The target is a DNA-binding transcriptional regulator of the ArgP/LysG family, from Pseudomonadota. The site spans an exposed strand, a neighboring helix and several polar loops.

Target sequence: MSLLSPQVRAFIAVLEEASFERAAKRLSITPSAVSQRIKQLEEKVGQLLVIRQFPCQPTPAGEKLLSRVKPMSLLEAEVLEDFMPEADNMAHAKTFSIAVNEDSLSTWLLGALSDLYQEHNHQFDIQIDNEDFTVEHLKNGTVIGALTSEKKPLQGCVSHSIGAMRYFAVATPEFYQQYFKHGLTKEAFRQAPMLDYDHKDLLQRNFIEMIINQPVFPTCVHYIPSALGLVDAVKNQMGWCVTQEGLVGNAIESGDLINIAPNVFMDVPLYWQHAGVRSRVLEQITRAFFNHSASVLYR

The starting minibinder, 83 residues long: RRFFSFYIIRVNGIKDDDDGKEYDVMVVFYKGYRFNFYRDLKTGRIVKVRIYNKDGELLKEIDVDLDVSDLDSDLFDELLKKV

Backbone model:
């Protein structure tokens, strides 16, 4: 049962599945019928919307349209629930695509997602990116909402401040004794092995620059593209890194790790951005995020 | 974990050589500049900012009256107009 046109439904399905064949299975029609519906929509709009390759990709016009019609599909589902509650409301779980950073996923986010699943049968397709690039998924229509460090909302979106992620530099006591016992000096930072998430991770370098007042280039850097992997690398004395407080609190309390600069910490403000429509689902997600982040984020 | 558009590095208990007072300092790196925001320990207000270039040279000191929640890219852009 649908209030949106068959052409719009086919368009959404093709781009969400990235495949005409998978969209056809989802819609219970032939791949040729899916193709014809996309062609009809493109003729009405006067522009190509889908690049017909595997995997399927939207054109720039397709991205713009997708970012507009996905919120409409969300509202359609809520309307049908309100006016047709006797239908098989257990028949279809809804999957929501959300862009997030790994540090949130590794700390507070899964508690919120679990509650949303258990209370509302919401299902999630999580897109991981760094904190500054998650909003691009919202702009191009691939997600309905994003966690971001950008305060200003995209046009057509709303932004909710949910608090700040707190980071500090950690090492084992043994690693500290070897490299930092005489202070946090330029030469100490040059010699101490440093752990970066990837080649774009600037947290450790900016931490050093704040303390030393100039760039310092460590002679040894390991690249470990996992938030929990970085913590394990620190515990194995491979180096030091800047990490989110929620990932290491127990290790700090036990003495397995120490904060190498107890008077220095980094706060990254975090915002939940989503499409600016009045949606029960988006309100439920927003509330769950606010409630579950309270124990980890600083307000 | 990658570069953020901005973030706040908080350093507690910094004694300022110029006035002999102790501050909590919020450090922001933005557009190749470094901003040191000095938070008065009694009032909790940010009372001054020092702006440094990429070579660590002080470009400007500005008296301000801000809360930590006021720190955003629009503020940083406005302050850079004064440099």
């Amino acid at each position: 049962m649908s209030l949106l046109s068959p052409q719009v439904r086919a368009f959404i399905a093709v781009l969400e599945e990235a495949s005409f064949e998978r969209a056809a299975k989802r819609l219970s029609i032939t791949p040729s019928a899916v193709s014809q519906r996309i062609k009809q929509l493109e003729e009405k709009v006067g522009q190509l919307l889908v690049i017909r390759q595997f995997p399927c990709q939207p054109t720039p016009a397709g991205e713009k349209l997708l970012s507009r019609v996905k919120p409409m599909s969300l509202l359609e589902a809520e309307v049908l629930e309100d006016f047709m509650p006797e239908a098989d409301n257990m028949a279809h779980a809804k999957t929501f695509s959300i862009a997030v950073n790994e540090d949130s996923l590794s700390t507070w986010l899964l508690g919120a997602l679990s509650d949303l699943y258990q209370e509302h049968n919401h299902q999630f397709d999580i897109q991981i990116d760094n904190e500054d690039f998650t909003v691009e998924h919202l702009k191009n229509g691939t997600v309905i909402g994003a966690l971001t460090s950008e305060k200003k909302p995209l046009q057509g979106c709303v932004s909710h401040s949910i608090g700040a992620m707190r980071y500090f530099a950690v090492a084992t006591p043994e690693f500290y004794q070897q490299y930092f016992k005489h202070g946090l000096t330029k030469e100490a930072f040059r010699q101490a092995p440093m752990l970066d998430y990837d080649h774009k991770d600037l947290l450790q370098r900016n931490f050093i620059e704040m303390i030393i007042n100039q760039p310092v280039f460590p002679t040894c850097v390991h690249y470990i593209p996992s938030a929990l992997g970085l913590v394990d690398a620190v515990k194995n004395q491979m180096g030091w890194c800047v990490t989110q407080e929620g990932l290491v609190g127990n290790a700090i309390e036990s003495g397995d790790l120490i904060n190498i600069a107890p008077n220095v910490f980094m706060d990254v403000p975090l915002y939940w951005q989503h499409a600016g429509v009045r949606s029960r689902v988006l309100e439920q997600i927003t509330r769950a995020f606010f409630n579950h982040s309270a124990s980890v984020l600083y307000r | 974990r990658r570069f953020f558009s901005f973030y706040i590095i908080r350093v507690n208990g910094i004694k300022d050589d110029d006035d002999g007072k102790e501050y909590d300092v919020m450090v922001v790196f933005y557009k190749g500049y470094r901003f040191n925001f000095y938070r008065d320990l009694k009032t909790g207000r940010i009372v001054k900012v020092r702006i440094y270039n990429k070579d660590g040279e002080l470009l400007k000191e500005i008296d301000v009256d801000l809360d930590v929640s006021d720190l955003d890219s629009d503020l940083f852009d406005e302050l850079l107009k004064k440099v």

All structures here are computer models, and every effect on binding is predicted from them rather than measured.

## Round 1: Position 1

The replacement is R to S at position 1. This loop arginine lies against target Y197, L203 and L230, forms a salt bridge with D201, and hydrogen-bonds to Q204 and the V242 backbone.

When serine enters the starting design, predicted binding improves, and it is kept. S1 rests on target N130, while binder R2 takes over the Y197 and V242 contacts and binder F4 reaches target Y167. The smaller residue probably lets its neighbors settle better.

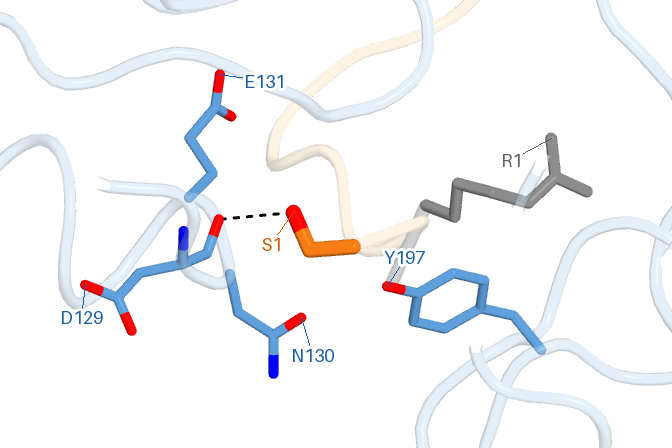
R to S at position 1, with the old side chain gray, the new one orange, and target D129, N130, E131 and Y197 blue. Throughout, dashed lines are the polar contacts of just the one model drawn; the text counts only contacts that most of the models share.

## Round 2: Positions 6, 34 and 69

This round combines F to Y at position 6, R to V at position 34 and S to Q at position 69. F6 sits on target P269 and hydrogen-bonds through its backbone to S149. R34 bonds to target N213, and the S69 backbone to target K151.

The predicted call: worse. Y6 still meets P269, but all those hydrogen bonds go, as do binder S5's bonds to target E131 and S149. These losses may explain the decline, though no single replacement can be blamed.

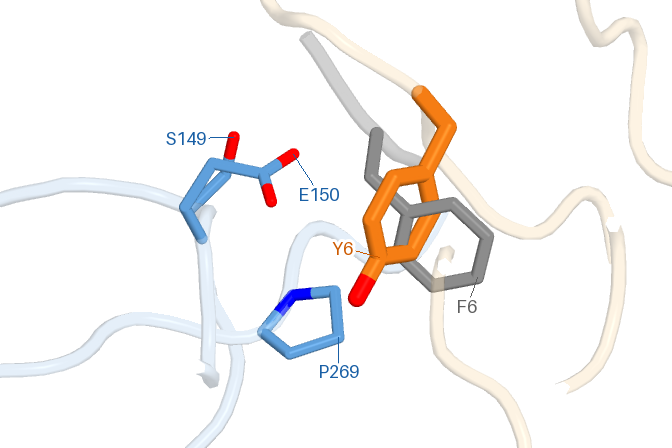
F to Y at position 6, near target S149, E150 and P269.

## Round 3: Positions 1, 29 and 74

Next come S to H at position 1, F to L at position 29 and D to N at position 74. S1 touches target N130, strand residue F29 touches target N206 and E209, and helical D74 pairs with target K152.

In silico, affinity is on par with the best design so far, which stays. H1 adds hydrogen bonds to target Y197 and D198, perhaps offsetting the lost E209 contact and K152 salt bridge.

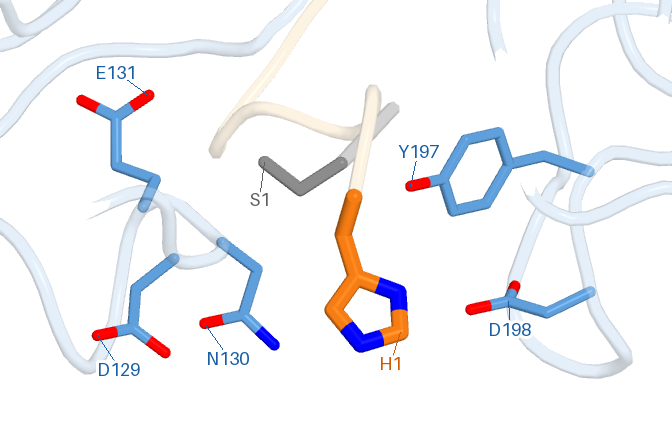
S to H at position 1, beside target N130, Y197 and D198.

## Round 4: Position 74

D to E at position 74 lengthens the acid that pairs with target K152.

With glutamate in place, predicted binding holds steady, and aspartate stays. E74 only grazes K152, suggesting that this salt bridge contributes little.

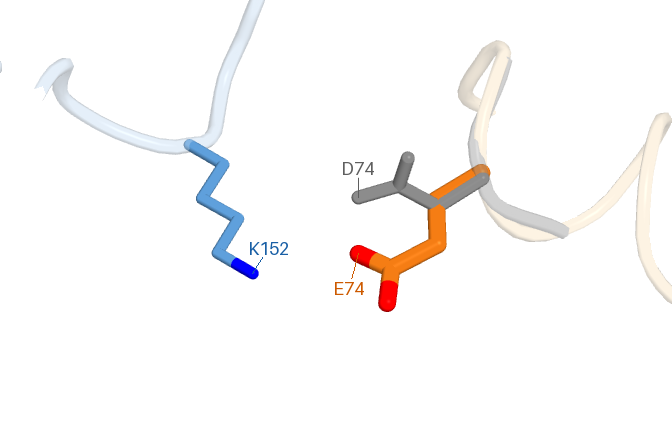
D to E at position 74, with target K152.

## Round 5: Positions 6 and 10

F to Q at position 6 accompanies R to L at position 10. F6 covers target P269, while R10, in the binder's first strand, pairs backbones with target F265 and forms a salt bridge with D267.

The computed verdict: worse. Q6 merely brushes its surroundings, and L10 keeps the strand pairing and packing without the salt bridge. Losing the ring on P269 is a plausible cause, but this round cannot separate the two.

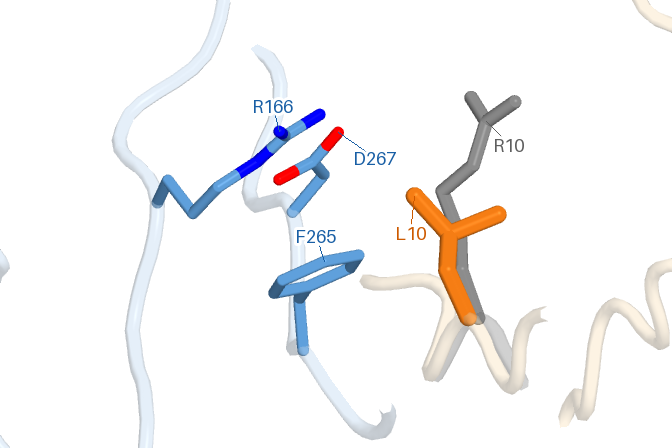
R to L at position 10, near target R166, F265 and D267.

## Round 6: Position 3

F to H at position 3 changes a loop residue that leans on target N130.

The variant's modelled affinity matches the best design so far, and it is not adopted. H3 hydrogen-bonds to target D198 and the backbones of E131 and K200. These bonds may only repay the cost of pulling polar groups out of water.

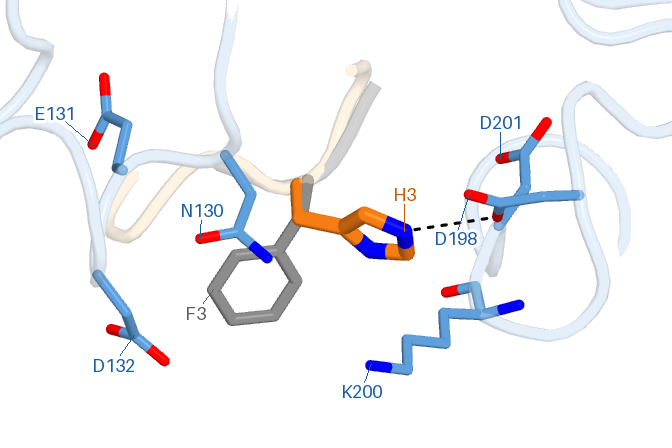
F to H at position 3, among target N130, E131, D198 and K200.

## Round 7: Positions 8, 9 and 74

The replacements are I to M at position 8, I to Y at position 9 and D to Y at position 74. I8 pairs backbones with target D267, I9 nestles against target N206, M210 and M266, and D74 bridges to target K152.

Once these are introduced, predicted binding declines. M8 keeps the pairing, Y9 adds target L203 and F207, and Y74 leaves the interface. Binder F4 loses target M165 and binder S5 loses target E131, so the bulkier strand may be displacing the loop.

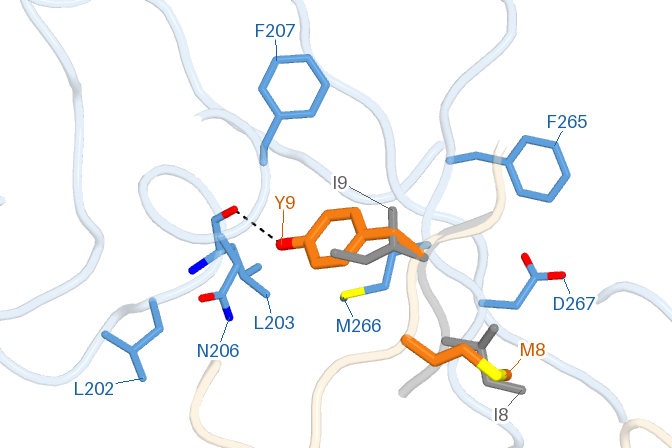
I to M at position 8 and I to Y at position 9, near target L203, N206, F207, M266 and D267.

## Round 8: Positions 12 and 34

Here N to L at position 12 joins R to K at position 34. Strand residue N12 hydrogen-bonds with target N263 and touches F265, while R34 bonds to target N213.

The prediction: better, so both carry forward. L12 retains the backbone pairing and lies against both N263 and F265, whereas K34 only skims target M210. A nonpolar side chain beside the F265 ring is the likelier benefit, although the two changes are not separated.

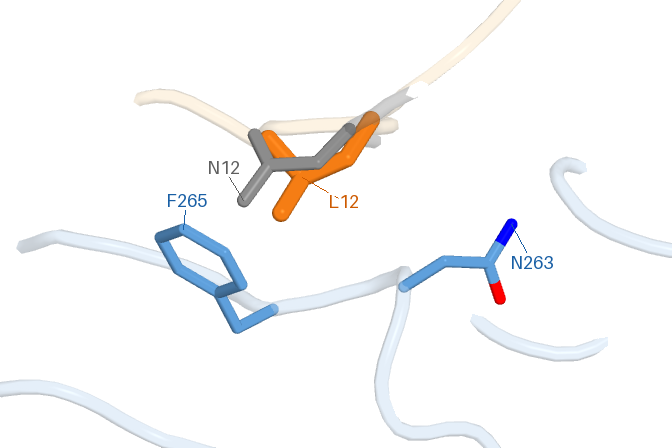
N to L at position 12, beside target N263 and F265.

## Round 9: Positions 5 and 6

This round pairs S to M at position 5 with F to Y at position 6. S5 hydrogen-bonds to target E131 and S149, and F6 contacts target S149 and P269.

Computed affinity falls far below the best design so far. M5 rests on target E150 and Y6 on P269, but neither keeps its hydrogen bonds. Extra bulk at either position may fit this surface poorly.

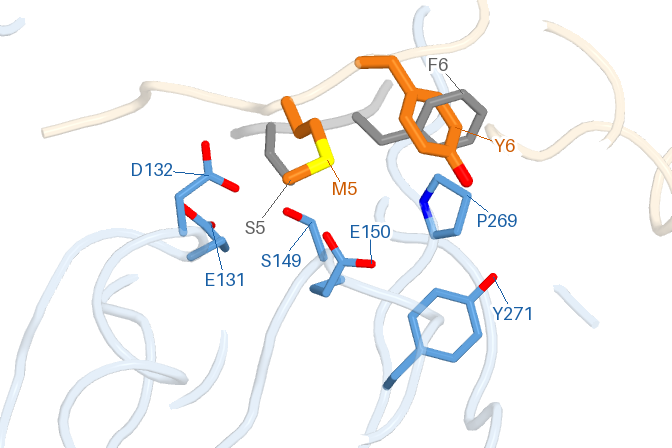
S to M at position 5 and F to Y at position 6, near target E131, S149, E150 and P269.

## Round 10: Positions 3, 5 and 10

The set is F to H at position 3, S to A at position 5 and R to Y at position 10. F3 now only grazes target N130 to D132, and S5 bonds to target E131 and S149. R10 contacts target F265 and D267 but sits near the positively charged R166.

When all three go in, predicted binding improves, and they are kept. H3 bonds to the target's E131 and K200 backbones, A5's backbone bonds to S149, and Y10 lies over F265 and D267. Tyrosine may relieve charge repulsion while preserving packing. Histidine alone makes no difference in round 6, so the gain probably involves the other replacements or the combination.

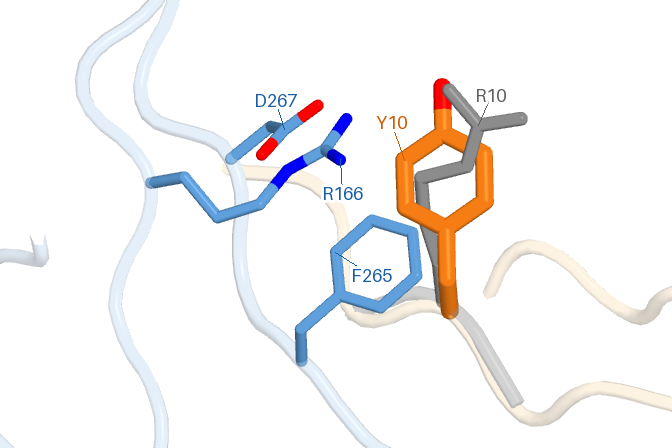
R to Y at position 10, with target R166, F265 and D267.

## Round 11: Position 6

F to S at position 6 removes the ring that sits on target P269.

The predicted call: far worse. S6 hardly reaches the target, and the binder shifts, with its Y7 moving onto P269 and its I9 pairing with target D267. The phenyl ring apparently helps hold the strand in register.

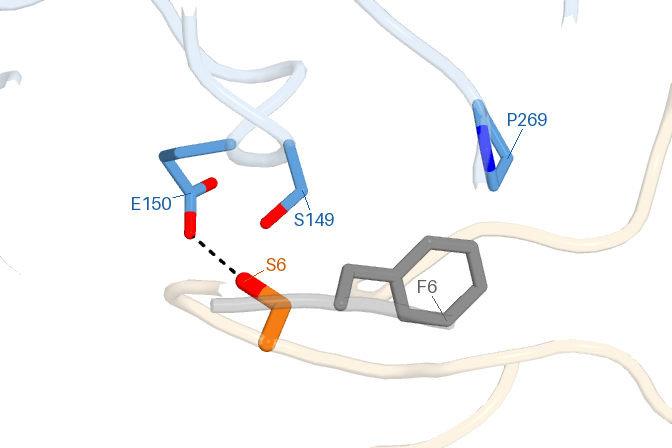
F to S at position 6, near target S149, E150 and P269.

## Round 12: Positions 2 and 7

R to Q at position 2 comes with Y to K at position 7. R2 lies along target Y197 and L203 and bonds to the V242 backbone. Y7 bonds to target N206 and touches M266 and V268.

In silico, affinity declines relative to the best design so far. Q2 loses the arginine's contacts, while K7 keeps the packing but not the hydrogen bond. Glutamine may be too short, though the new charge at position 7 could also hurt.

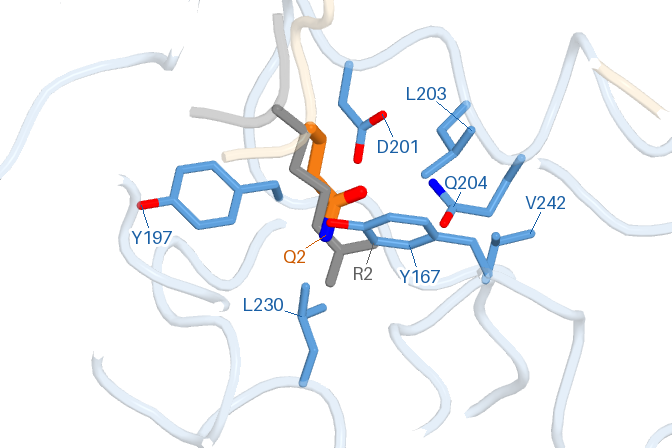
R to Q at position 2, among target Y197, D201, L203 and V242.

## Round 13: Position 6

F to T at position 6 puts a small, branched, polar residue in place of the ring on target P269.

With threonine introduced, predicted binding drops sharply. T6 hydrogen-bonds to target S149 and E150, but leaves P269, and the binder shifts again. Polar bonds seem a poor substitute for an aromatic face against proline.

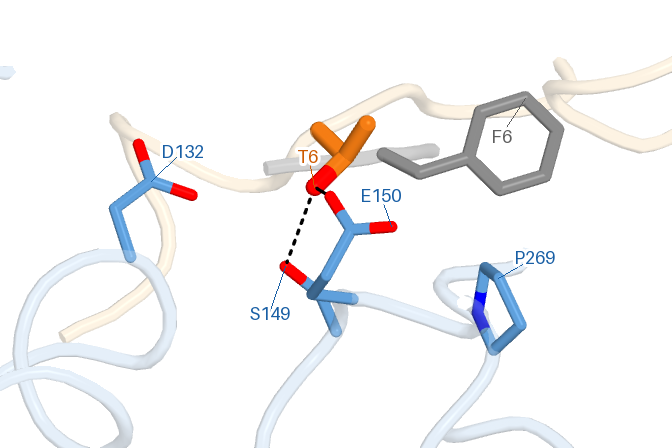
F to T at position 6, near target D132, S149, E150 and P269.

## Round 14: Position 7

Y to N at position 7 shrinks the loop residue contacting target N206, M266 and V268.

The computed verdict: no real difference, so tyrosine stays. N7 touches target L203 and M266 without bonding to N206. That bond looks dispensable, which points to losing R2 or adding lysine as the trouble in round 12.

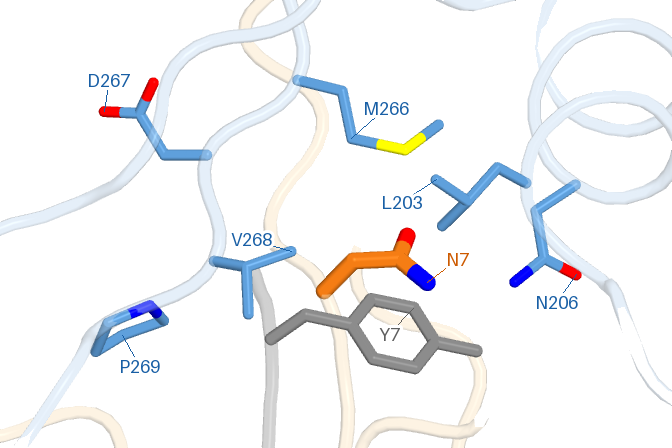
Y to N at position 7, with target L203, N206, M266 and V268.

## Round 15: Position 12

L to S at position 12 trims the side chain lying against target N263 and F265.

Modelled affinity is far below that of the best design so far. S12 keeps the backbone pairing but loses the packing, which suggests that covering F265 matters, as both asparagine and leucine do.

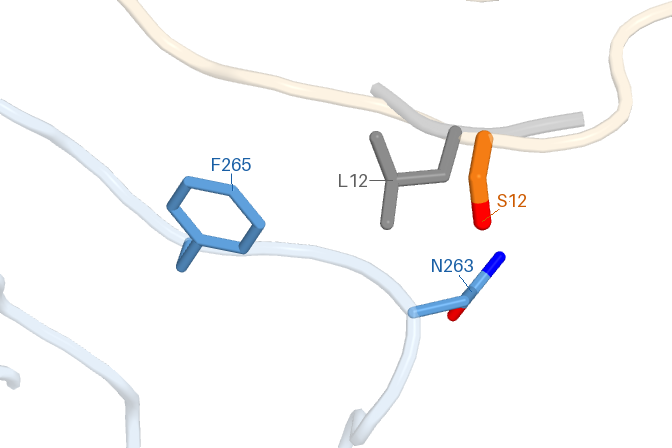
L to S at position 12, beside target N263 and F265.

## What this target wants

The best design overall comes from round 10 and is predicted to bind far better than the start. It carries S1, H3, A5, Y10, L12 and K34.

Final sequence: SRHFAFYIIYVLGIKDDDDGKEYDVMVVFYKGYKFNFYRDLKTGRIVKVRIYNKDGELLKEIDVDLDVSDLDSDLFDELLKKV

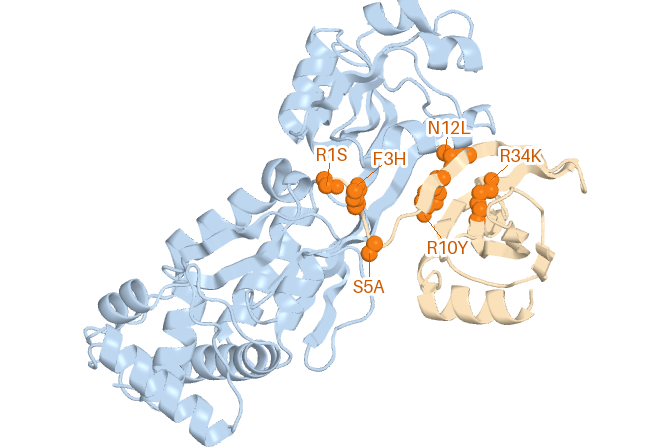
The final complex, with the target pale blue, the binder pale orange and side chains that differ from the start as orange spheres.

The predictions favor a binder strand whose positions 8, 10 and 12 pair with the backbones of target D267, F265 and N263. The clearest side-chain preferences are phenylalanine at 6, against target P269, and leucine at 12, against target F265. Small polar residues at either are the main thing to avoid.

Serine is favored over arginine at binder position 1. Less certainly, because they come from combined replacements, the predictions favor arginine at 2, a small residue at 5, isoleucine at 9 and tyrosine at 10, and disfavor methionine at 5 and tyrosine at 6 or 9. Binder F4 sits against target M165, Y167, M266 and V268 but is never varied. Positions 3, 7 and 74 each tolerate a single replacement, and extra hydrogen bonds alone do not reliably improve predicted binding.